# An antibody Fv against thymidylate kinase

The target, thymidylate kinase from the Patescibacteria group: MKKGVLISFEGGEGSGKTVQIKRLRDRLTKAGKDVVVVREPGGTVISEQIREVLLSPKNIGMAYTTEVLLFQAARAQIFREIVLPSLAAGKVVLMDRSRDSSTVYQGMVRGFGVDLIEGLNELSTKKTYPDLTFLLDVPVETGLERRNHTSKMDRLDMEAREFHEQVRRGYLTLARKNDHHRWVIINSQQSIDAISERIRDEVRARKIV

The starting Fv: VH: EVQLVESGGGLIQPGGSLRLSCAASGFTINRNTMSWVRQAPGKGLEWVSVIIVDEYTRYADSVKGRFTISRDNSKNTLYLQMSSLRAEDTAVYYCARIVFLPDLYWGQGTMVTVSS VL: DIQMTQSPFTLSASVGDRVTITCRASQSISGALNWYQQKPGKAPKLLIYAADALESGVPSRFSGSESGTDFTLTISSLQPEDFATYYCQQSYSQPQTFGQGTKVEIK

Predicted starting complex, target first:
């Protein structure tokens, strides 16, 4: 049994995860907790090199299967080098995206299969689950009126919006199932302060820290 | 608007070959998981084959080794190459876009009849 | 592949009846189960996703539930437009396999 606490943050683009992680870190630090913040992919020398391969525009021809495996390799490294040792040392680990991003984006929306991606997550995380996962949920925004001075919208714009809707539905499906009772859905249309207070209140209520 | 139009069905003798086509519009097939589903007259829906975004393919046991799913991304078209056809392959064949939370996009289907 | 076993194959009912259709998965699918309705000559229509989530525009008389590998579609009060064939489909693993179907007929 791990001594520490693992808290992850999930959600679509623009959901405010980064600012909320920083605010929670600051509160826990002021409360005397030893806090580690990590991001995926990255966070170790090896994982940052993997991140460079994933994000390089030189690699535009990368196969989706290669992308899946590189995310998992980066995850395997940061879990063994930082996350698992930090948990064993009694630290609070805050993660900006983790296993559930792979399940939603690749298992569900890209169609690789939830069982395949969860199997890879079991391997990469050494069967470690977050104690608490905040889903920062916001409706998919469309800037069509603000961007479309000529009212033109091509087929690719419509596909991108459909993709993000599927991602949001995937996250909500996981959060509603609430496996291991670890999911909390946060309405991110609220102010930064209101969201931070909800997160603090949930952390206190669960007596995690 | 998403549309899927199947073609290439017809009457064929046992042991014959046939290629079904599915022309897609309103989305890009190489960014989506695509499937063939069939329905024999008076019977239920049966998955036949799936192609995932990276050309990873799976087949129902009943067609494995005889059918090949493929696509031509330049034509935005999905194919099902069928060979060694049997009477039990008689069905309407539907092309489908399959996602986790499926809004299955079905054409009218194309009928394949395998009989002597 | 995950086998989906659906029962009954045929069900006779009257308008107003409560109808229950079951589907069993050959392994755990973590609630990744869809229910479809198909009328003759029509493509299947999604009713329920994720075992118990009602698709937009579907009447509230339809509901889904799960217990382990057993899944249930319930129509609380059958209407004339509900006479159709119903299919379950798992969306947990590729390929996304179907049950054999349940035809709901007028008694």
């Amino acid at each position: 049994m791990k001594k520490g606490v693992l808290i992850s943050f999930e959600g679509g683009e623009g959901s405010g995860k980064t600012v909320q992680i920083k605010r929670l870190r600051d509160r826990l630090t002021k409360a005397g907790k030893d806090v580690v913040v990590v991001r995926e992919p990255g966070g170790t020398v090896i994982s940052e090199q993997i991140r460079e391969v994933l994000l390089s525009p030189k690699n535009i021809g990368m196969a989706y299967t290669t992308e899946v495996l590189l995310f998992q390799a980066a995850r395997a490294q940061i879990f063994r080098e930082i996350v698992l040792p930090s948990l064993a040392a009694g630290k609070v680990v805050l993660m900006d995206r983790s296993r559930d991003s792979s399940t939603v984006y690749q298992g569900m929306v890209r169609g690789f299969g939830v069982d395949l991606i969860e199997g890879l997550n079991e391997l990469s995380t050494k069967k470690t689950y977050p104690d608490l996962t905040f889903l920062l949920d916001v409706p998919v925004e469309t800037g069509l009126e603000r961007r479309n001075h000529t009212s033109k919208m091509d087929r690719l714009d419509m596909e991108a919006r459909e993709f993000h809707e599927q991602v949001r539905r995937g996250y909500l499906t996981l959060a509603r199932k609430n496996d291991h009772h670890r999911w909390v859905i946060i309405n991110s249309q609220q102010s930064i302060d209101a969201i931070s207070e909800r997160i603090r209140d949930e952390v206190r209520a669960r007596k995690i820290v | 608007e998403v549309q899927l139009v199947e073609s290439g069905g017809g009457l064929i003798q046992p042991g014959g070959s046939l290629r079904l086509s599915c022309a897609a519009s309103g989305f890009t097939i190489n960014r989506n998981t695509m499937s063939w589903v069939r329905q024999a007259p008076g019977k239920g829906l049966e998955w036949v084959s799936v192609i995932i975004v990276d050309e990873y393919t799976r087949y129902a046991d009943s067609v494995k080794g005889r059918f090949t799913i493929s696509r031509d991304n330049s034509k935005n078209t999905l194919y099902l190459q069928m060979s060694s056809l049997r009477a039990e392959d008689t069905a309407v064949y539907y092309c489908a876009r399959i996602v986790f939370l499926p809004d299955l996009y079905w054409g009218q289907g194309t009928m394949v009849t395998v009989s002597s | 592949d995950i086998q989906m076993t659906q029962s009954p194959f045929t069900l006779s009912a009257s308008v107003g009846d409560r109808v229950t259709i079951t589907c069993r998965a050959s392994q755990s699918i973590s609630g990744a189960l869809n229910w479809y309705q198909q009328k003759p000559g029509k493509a299947p229509k999604l009713l329920i996703y994720a075992a118990d989530a009602l698709e937009s525009g579907v009447p509230s008389r339809f509901s889904g539930s799960e217990s382990g590998t057993d899944f249930t579609l319930t129509i609380s009060s059958l209407q004339p437009e509900d006479f159709a064939t119903y299919y379950c489909q798992q969306s947990y693993s590729q390929p996304q396999t179907f049950g054999q179907g349940t035809k709901v007929e007028i008694k």

Numbering is sequential along each chain. HC and LC mark the antibody's heavy and light chains, and unmarked residues belong to the target. All structures and binding outcomes here are computed, not measured.

The site is mostly helical, with some adjoining loops. CDR-H2 meets Ala63, Tyr64, Thr65 and Phe112, while CDR-H1 and CDR-L3 hydrogen-bond along the stretch from Arg110 to Asp115. CDR-H3 lies against Met108 and a helix bearing Glu162, Arg169 and Lys177, each of which forms a salt bridge with the antibody.

## The edges of the site

Trial 1 makes HC Asn30Gln/LC Gly31Glu, and predicted affinity falls far below that of the starting design. HC Asn30 only grazes Tyr64, as LC Gly31 does Lys177. A glutamate near a lysine looks attractive, but the variant cannot be placed reliably on the target, and such faint original contacts do not explain the loss.

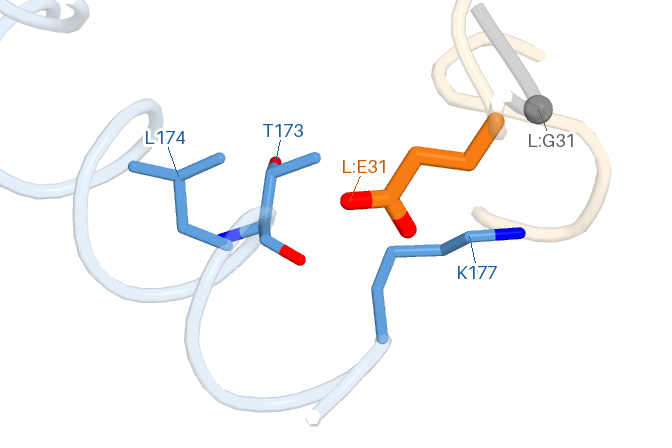
LC Gly31Glu, overlaid on the earlier design's pose near Thr173, Leu174 and Lys177, with the old side chain gray, the new one orange and target residues blue. Only one of the repeated predictions is pictured each time, with dashes for its possible hydrogen bonds; the description keeps to bonds found in a majority of the models.

Introduce HC Asn30Val/LC Glu55Asp in trial 2 and you get a steep decline in predicted binding. Again there is no trustworthy pose. LC Glu55 pairs with Arg169, and aspartate, a methylene shorter, may not reach it. HC position 30 changes in both trials, though, and could contribute to either loss.

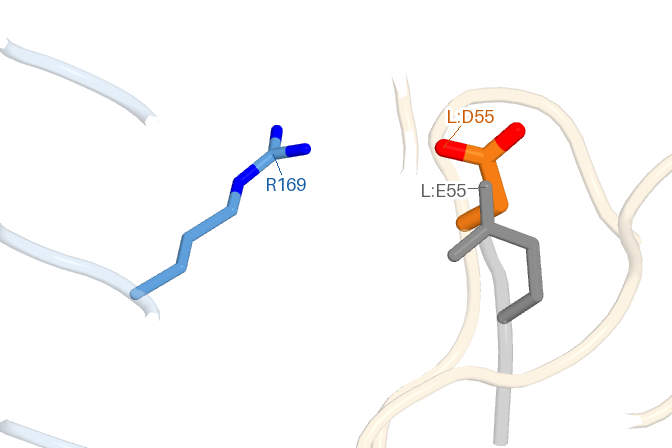
LC Glu55Asp beside Arg169.

## The surface around Met108 and Phe112

In trial 3, the predicted outcome of HC Phe100Met/LC Tyr92Asn is a large loss, with no dependable pose. HC Phe100 rests on Met108 and Thr173. LC Tyr92 lies against Val114 and Asp115 and hydrogen-bonds to them, main chain to main chain. Asparagine could keep those bonds but offers much less surface, a plausible cost that we cannot separate from the methionine's effect.

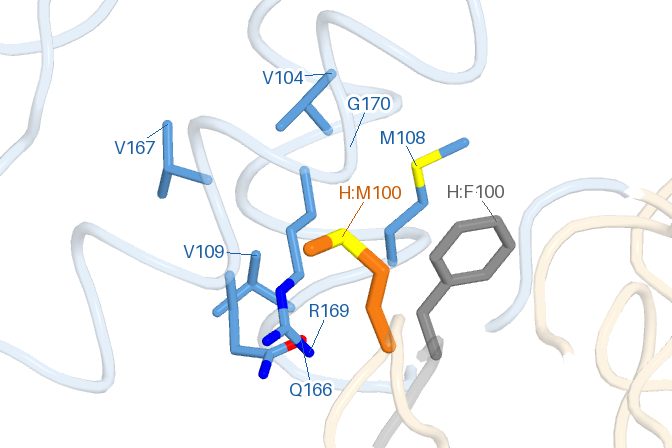
HC Phe100Met among target residues including Met108, Val109, Gln166 and Arg169.

Trial 4, HC Ile52His/LC Tyr49Trp, gives a much worse binder by prediction, and its placement is uncertain. HC Ile52 makes a nonpolar contact with Phe112, while the framework residue LC Tyr49 just brushes Arg169. Histidine may be too polar for the first spot, or tryptophan too bulky for the second.

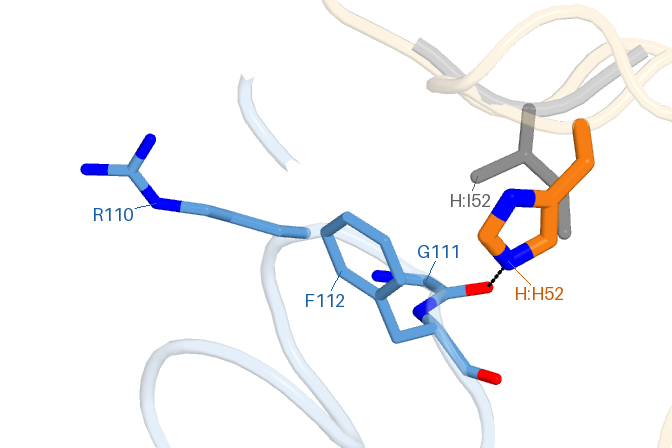
HC Ile52His beside Arg110, Gly111 and Phe112.

With HC Phe100Ser/LC Gly31Tyr in trial 5, predicted affinity improves over the starting design. HC Ser100 gives up Thr173 but stays against Met108, and adds hydrogen bonds to the main chain of Gly107 and Met108. LC Tyr31 spreads over Met108, Thr173, Leu174 and Lys177, where glycine offered almost nothing. HC Leu101 also picks up Met108 and Gly170.

The mutations may cooperate, the small serine letting CDR-H3 approach the target's backbone while the tyrosine covers the surface left open. Both are carried forward as the best design so far.

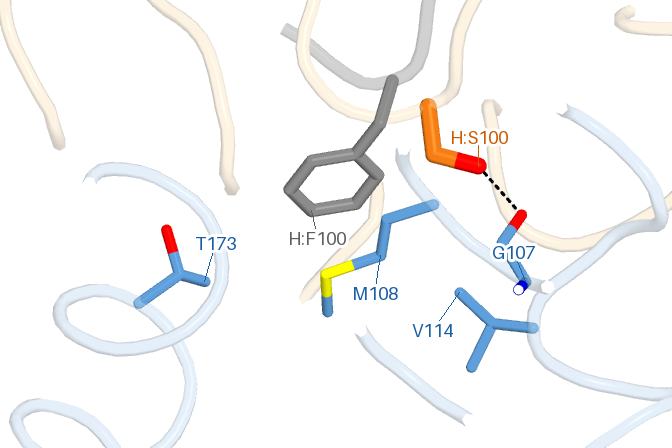
HC Phe100Ser with Gly107, Met108, Val114 and Thr173.

## Polar contacts from Tyr64 to Glu162

Introduce HC Arg97Gly in trial 6 and the modelled result is a sharp decline in binding. The salt bridge to Glu162 goes, and glycine makes no lasting contact. LC Gln94 also loses its hydrogen bond to the Gly111 backbone, although HC Ser100 gains one to Met108. The arginine probably supplies both a complementary charge and support for the base of CDR-H3.

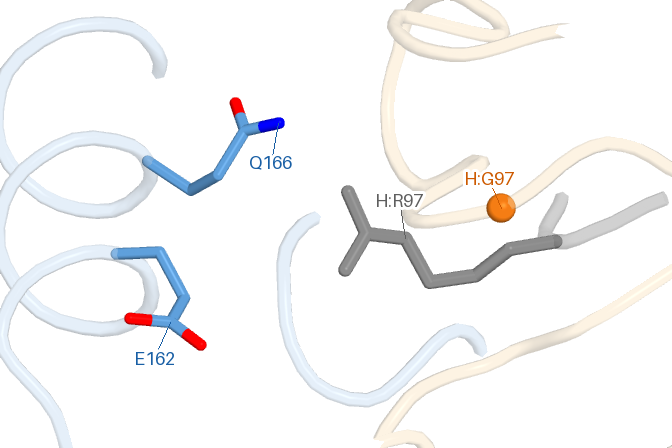
HC Arg97Gly near Glu162 and Gln166.

The predicted outcome of LC Ser93Val, in trial 7, is a large loss. The serine hydrogen-bonds to Asp115, whereas the valine variant has no convincing pose. Valine lacks the hydroxyl and would put a branched, nonpolar group beside a carboxylate, which likely accounts for the drop.

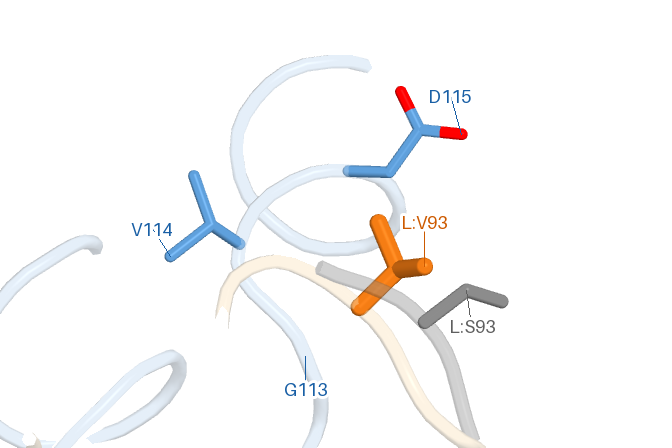
LC Ser93Val beside Gly113, Val114 and Asp115.

Trial 8, HC Val53Gln, brings essentially no change in predicted binding. Valine touches Tyr64 and Phe112, while glutamine keeps only Tyr64 and hydrogen-bonds to its backbone. HC Ile52 gains contact with Tyr64 and HC Tyr56 with Phe112, but HC Asp54 loses its packing on Tyr64 and its bonds to the Tyr64 and Thr65 backbone. The gains and losses seem to cancel, and the valine stays.

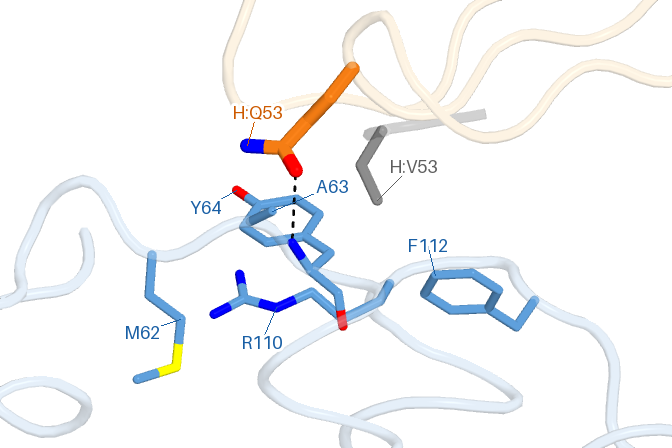
HC Val53Gln with Ala63, Tyr64, Arg110 and Phe112.

## Packing at Val109 and Val114

In trial 9, LC Ala32Phe raises predicted affinity over the best design so far. Alanine has no consistent contact with the target, but the phenyl ring reaches Met108 and Val114. LC Tyr31 lets go of Met108 and Leu174, and LC Ala50 of Thr173, so covering this hydrophobic patch from LC position 32 is apparently worth the trade. The mutation is kept.

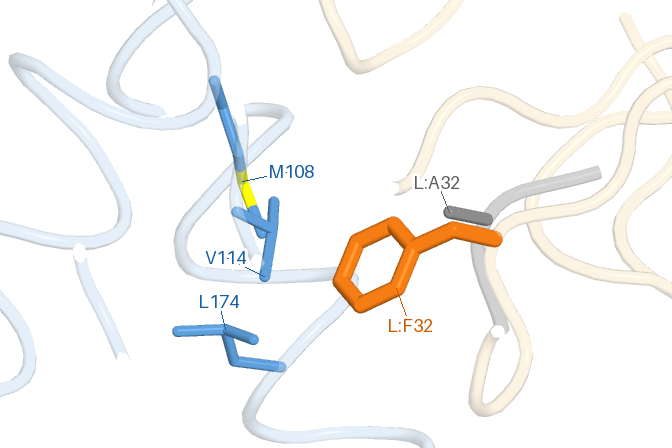
LC Ala32Phe with Met108, Val114 and Leu174.

Introduce HC Val99Phe/HC Leu101Thr in trial 10 and you get an improvement in predicted binding. HC Val99 only skims Met108, Val109 and Gln166, whereas phenylalanine sits against the latter two. At HC position 101, threonine keeps the leucine's contact with Met108 but not with Thr173, and HC Ser100 loses its bond to Gly107. The new ring is the likelier source of the gain, but neither mutation is tested alone. Both go forward.

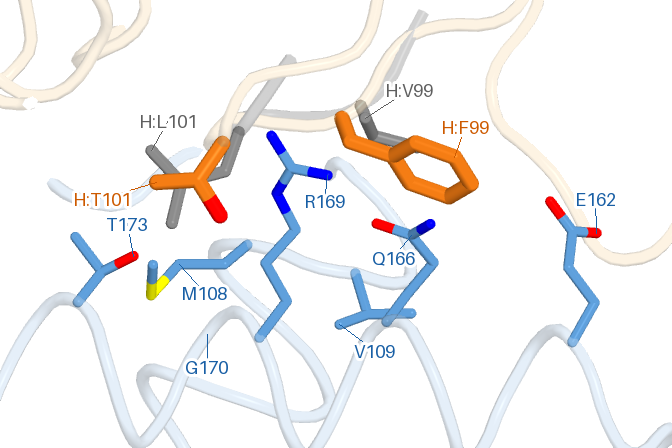
HC Val99Phe/HC Leu101Thr among target residues including Met108, Val109, Gln166 and Thr173.

In trial 11, the predicted outcome of HC Tyr105Phe/LC Tyr92Phe is no appreciable change. HC Tyr105 hardly reaches Glu162, and its replacement has no stable contact. LC Phe92 preserves the tyrosine's packing and main-chain bonds with Val114 and Asp115. Neither hydroxyl appears to matter much, and the best design so far keeps its tyrosines.

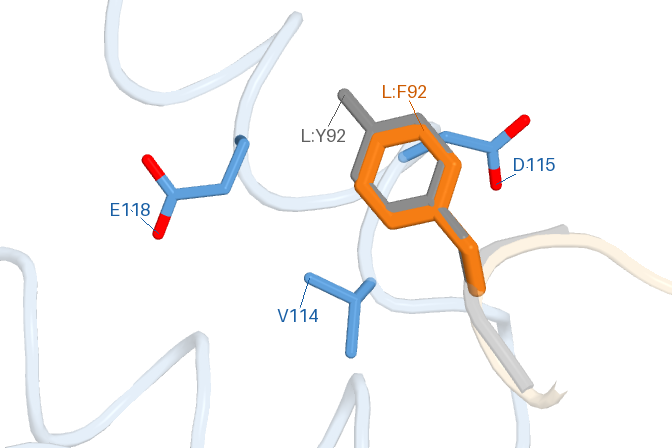
LC Tyr92Phe beside Val114, Asp115 and Glu118.

## The rim at Thr65, Asp115 and Lys177

Trial 12, HC Asp54Arg/LC Ser93Gly, is predicted to be a worse binder. HC Asp54 nestles against Ala63, Tyr64 and Thr65, hydrogen-bonding to the Thr65 side chain and the backbone of Tyr64 and Thr65. Arginine retains only packing on Tyr64, though HC Glu55 steps in to contact Tyr64 and Phe112 and bond to Thr65. LC Gly93, meanwhile, loses the serine's bond to Asp115. Either loss of hydrogen bonding could explain the result, and neither mutation is kept.

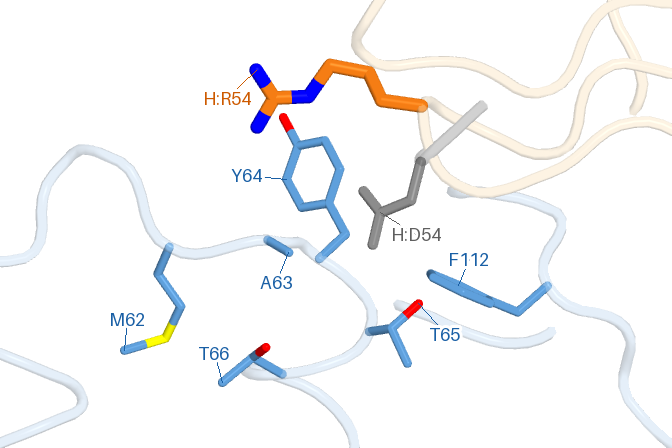
HC Asp54Arg with Ala63, Tyr64, Thr65 and Phe112.

With LC Asp52Gln in trial 13, predicted affinity diminishes against the best design so far. The aspartate forms a salt bridge with Lys177, which the neutral glutamine scarcely touches. The main-chain hydrogen bond from LC Ala50 to Lys177 goes too, suggesting that the charge helps hold the lysine in place. The aspartate stays.

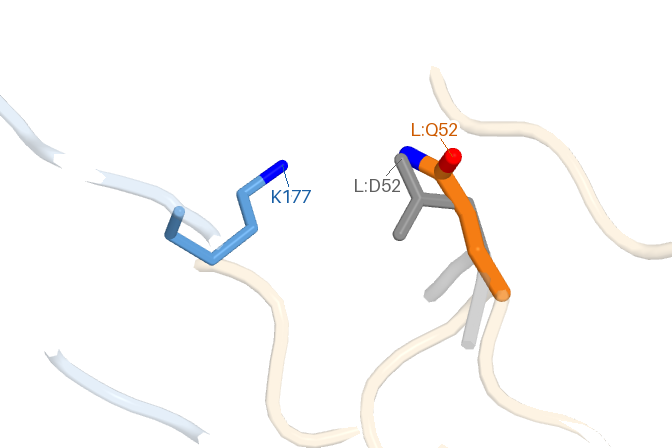
LC Asp52Gln beside Lys177.

Introduce LC Tyr31Glu/LC Gln94Lys in trial 14 and predicted binding declines sharply. By this stage LC Tyr31 leans on Lys177. Glutamate touches that lysine and Thr173 but forms no salt bridge, while LC Lys94 keeps the glutamine's bond to the Gly111 backbone. LC Ser93 gains packing on Asp115, but Lys177 loses its bonds with LC Ala50 and LC Asp52, and HC Phe99 comes off Val109. Another acid may disturb the arrangement around Lys177, though LC Lys94 could share the blame. Both mutations are dropped.

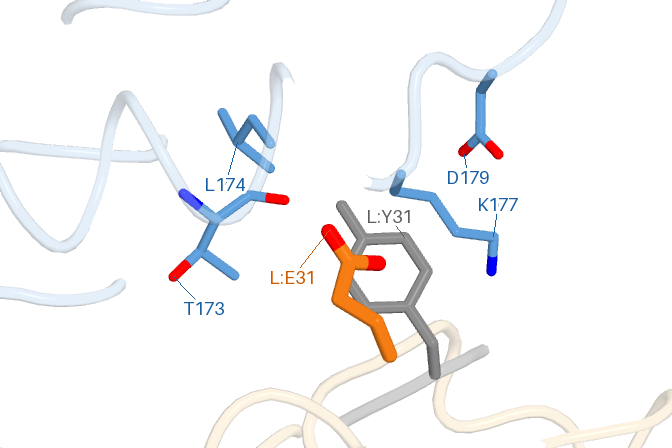
LC Tyr31Glu with Thr173, Leu174, Lys177 and Asp179.

## The whole interface

The best design overall comes from trial 10 and carries HC Val99Phe/HC Phe100Ser/HC Leu101Thr and LC Gly31Tyr/LC Ala32Phe. It has a confidently modelled interface and is predicted to bind far better than the start.

Its sequence: VH: EVQLVESGGGLIQPGGSLRLSCAASGFTINRNTMSWVRQAPGKGLEWVSVIIVDEYTRYADSVKGRFTISRDNSKNTLYLQMSSLRAEDTAVYYCARIFSTPDLYWGQGTMVTVSS VL: DIQMTQSPFTLSASVGDRVTITCRASQSISYFLNWYQQKPGKAPKLLIYAADALESGVPSRFSGSESGTDFTLTISSLQPEDFATYYCQQSYSQPQTFGQGTKVEIK

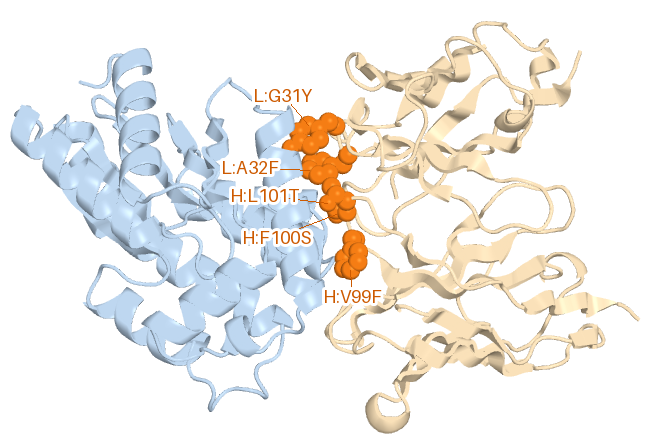
The final complex, with the target pale blue, the antibody pale orange and side chains that differ from the start as orange spheres.

The predictions favor aromatic cover for the target's exposed nonpolar surface, with phenylalanine at LC position 32 against Met108 and Val114. In the combinations tried, they also favor phenylalanine at HC 99 over Val109 and Gln166, tyrosine at LC 31 against Lys177, and small polar residues at HC 100 and 101 beside Met108. Either tyrosine or phenylalanine serves at LC 92, and valine or glutamine at HC 53.

Around that core, they favor keeping HC Arg97 opposite Glu162, LC Asp52 opposite Lys177 and the LC Ser93 hydroxyl on Asp115, since replacing any one alone lowers predicted binding. HC Ile52 on Phe112, HC Asp54 at Tyr64 and Thr65, and LC Glu55 at Arg169 also look worth preserving, though the evidence comes only from paired mutations. Avoid stripping these charges and hydrogen bonds, and be wary of adding an acid just because a lysine is near: both variants with glutamate at LC 31 are predicted to bind far worse.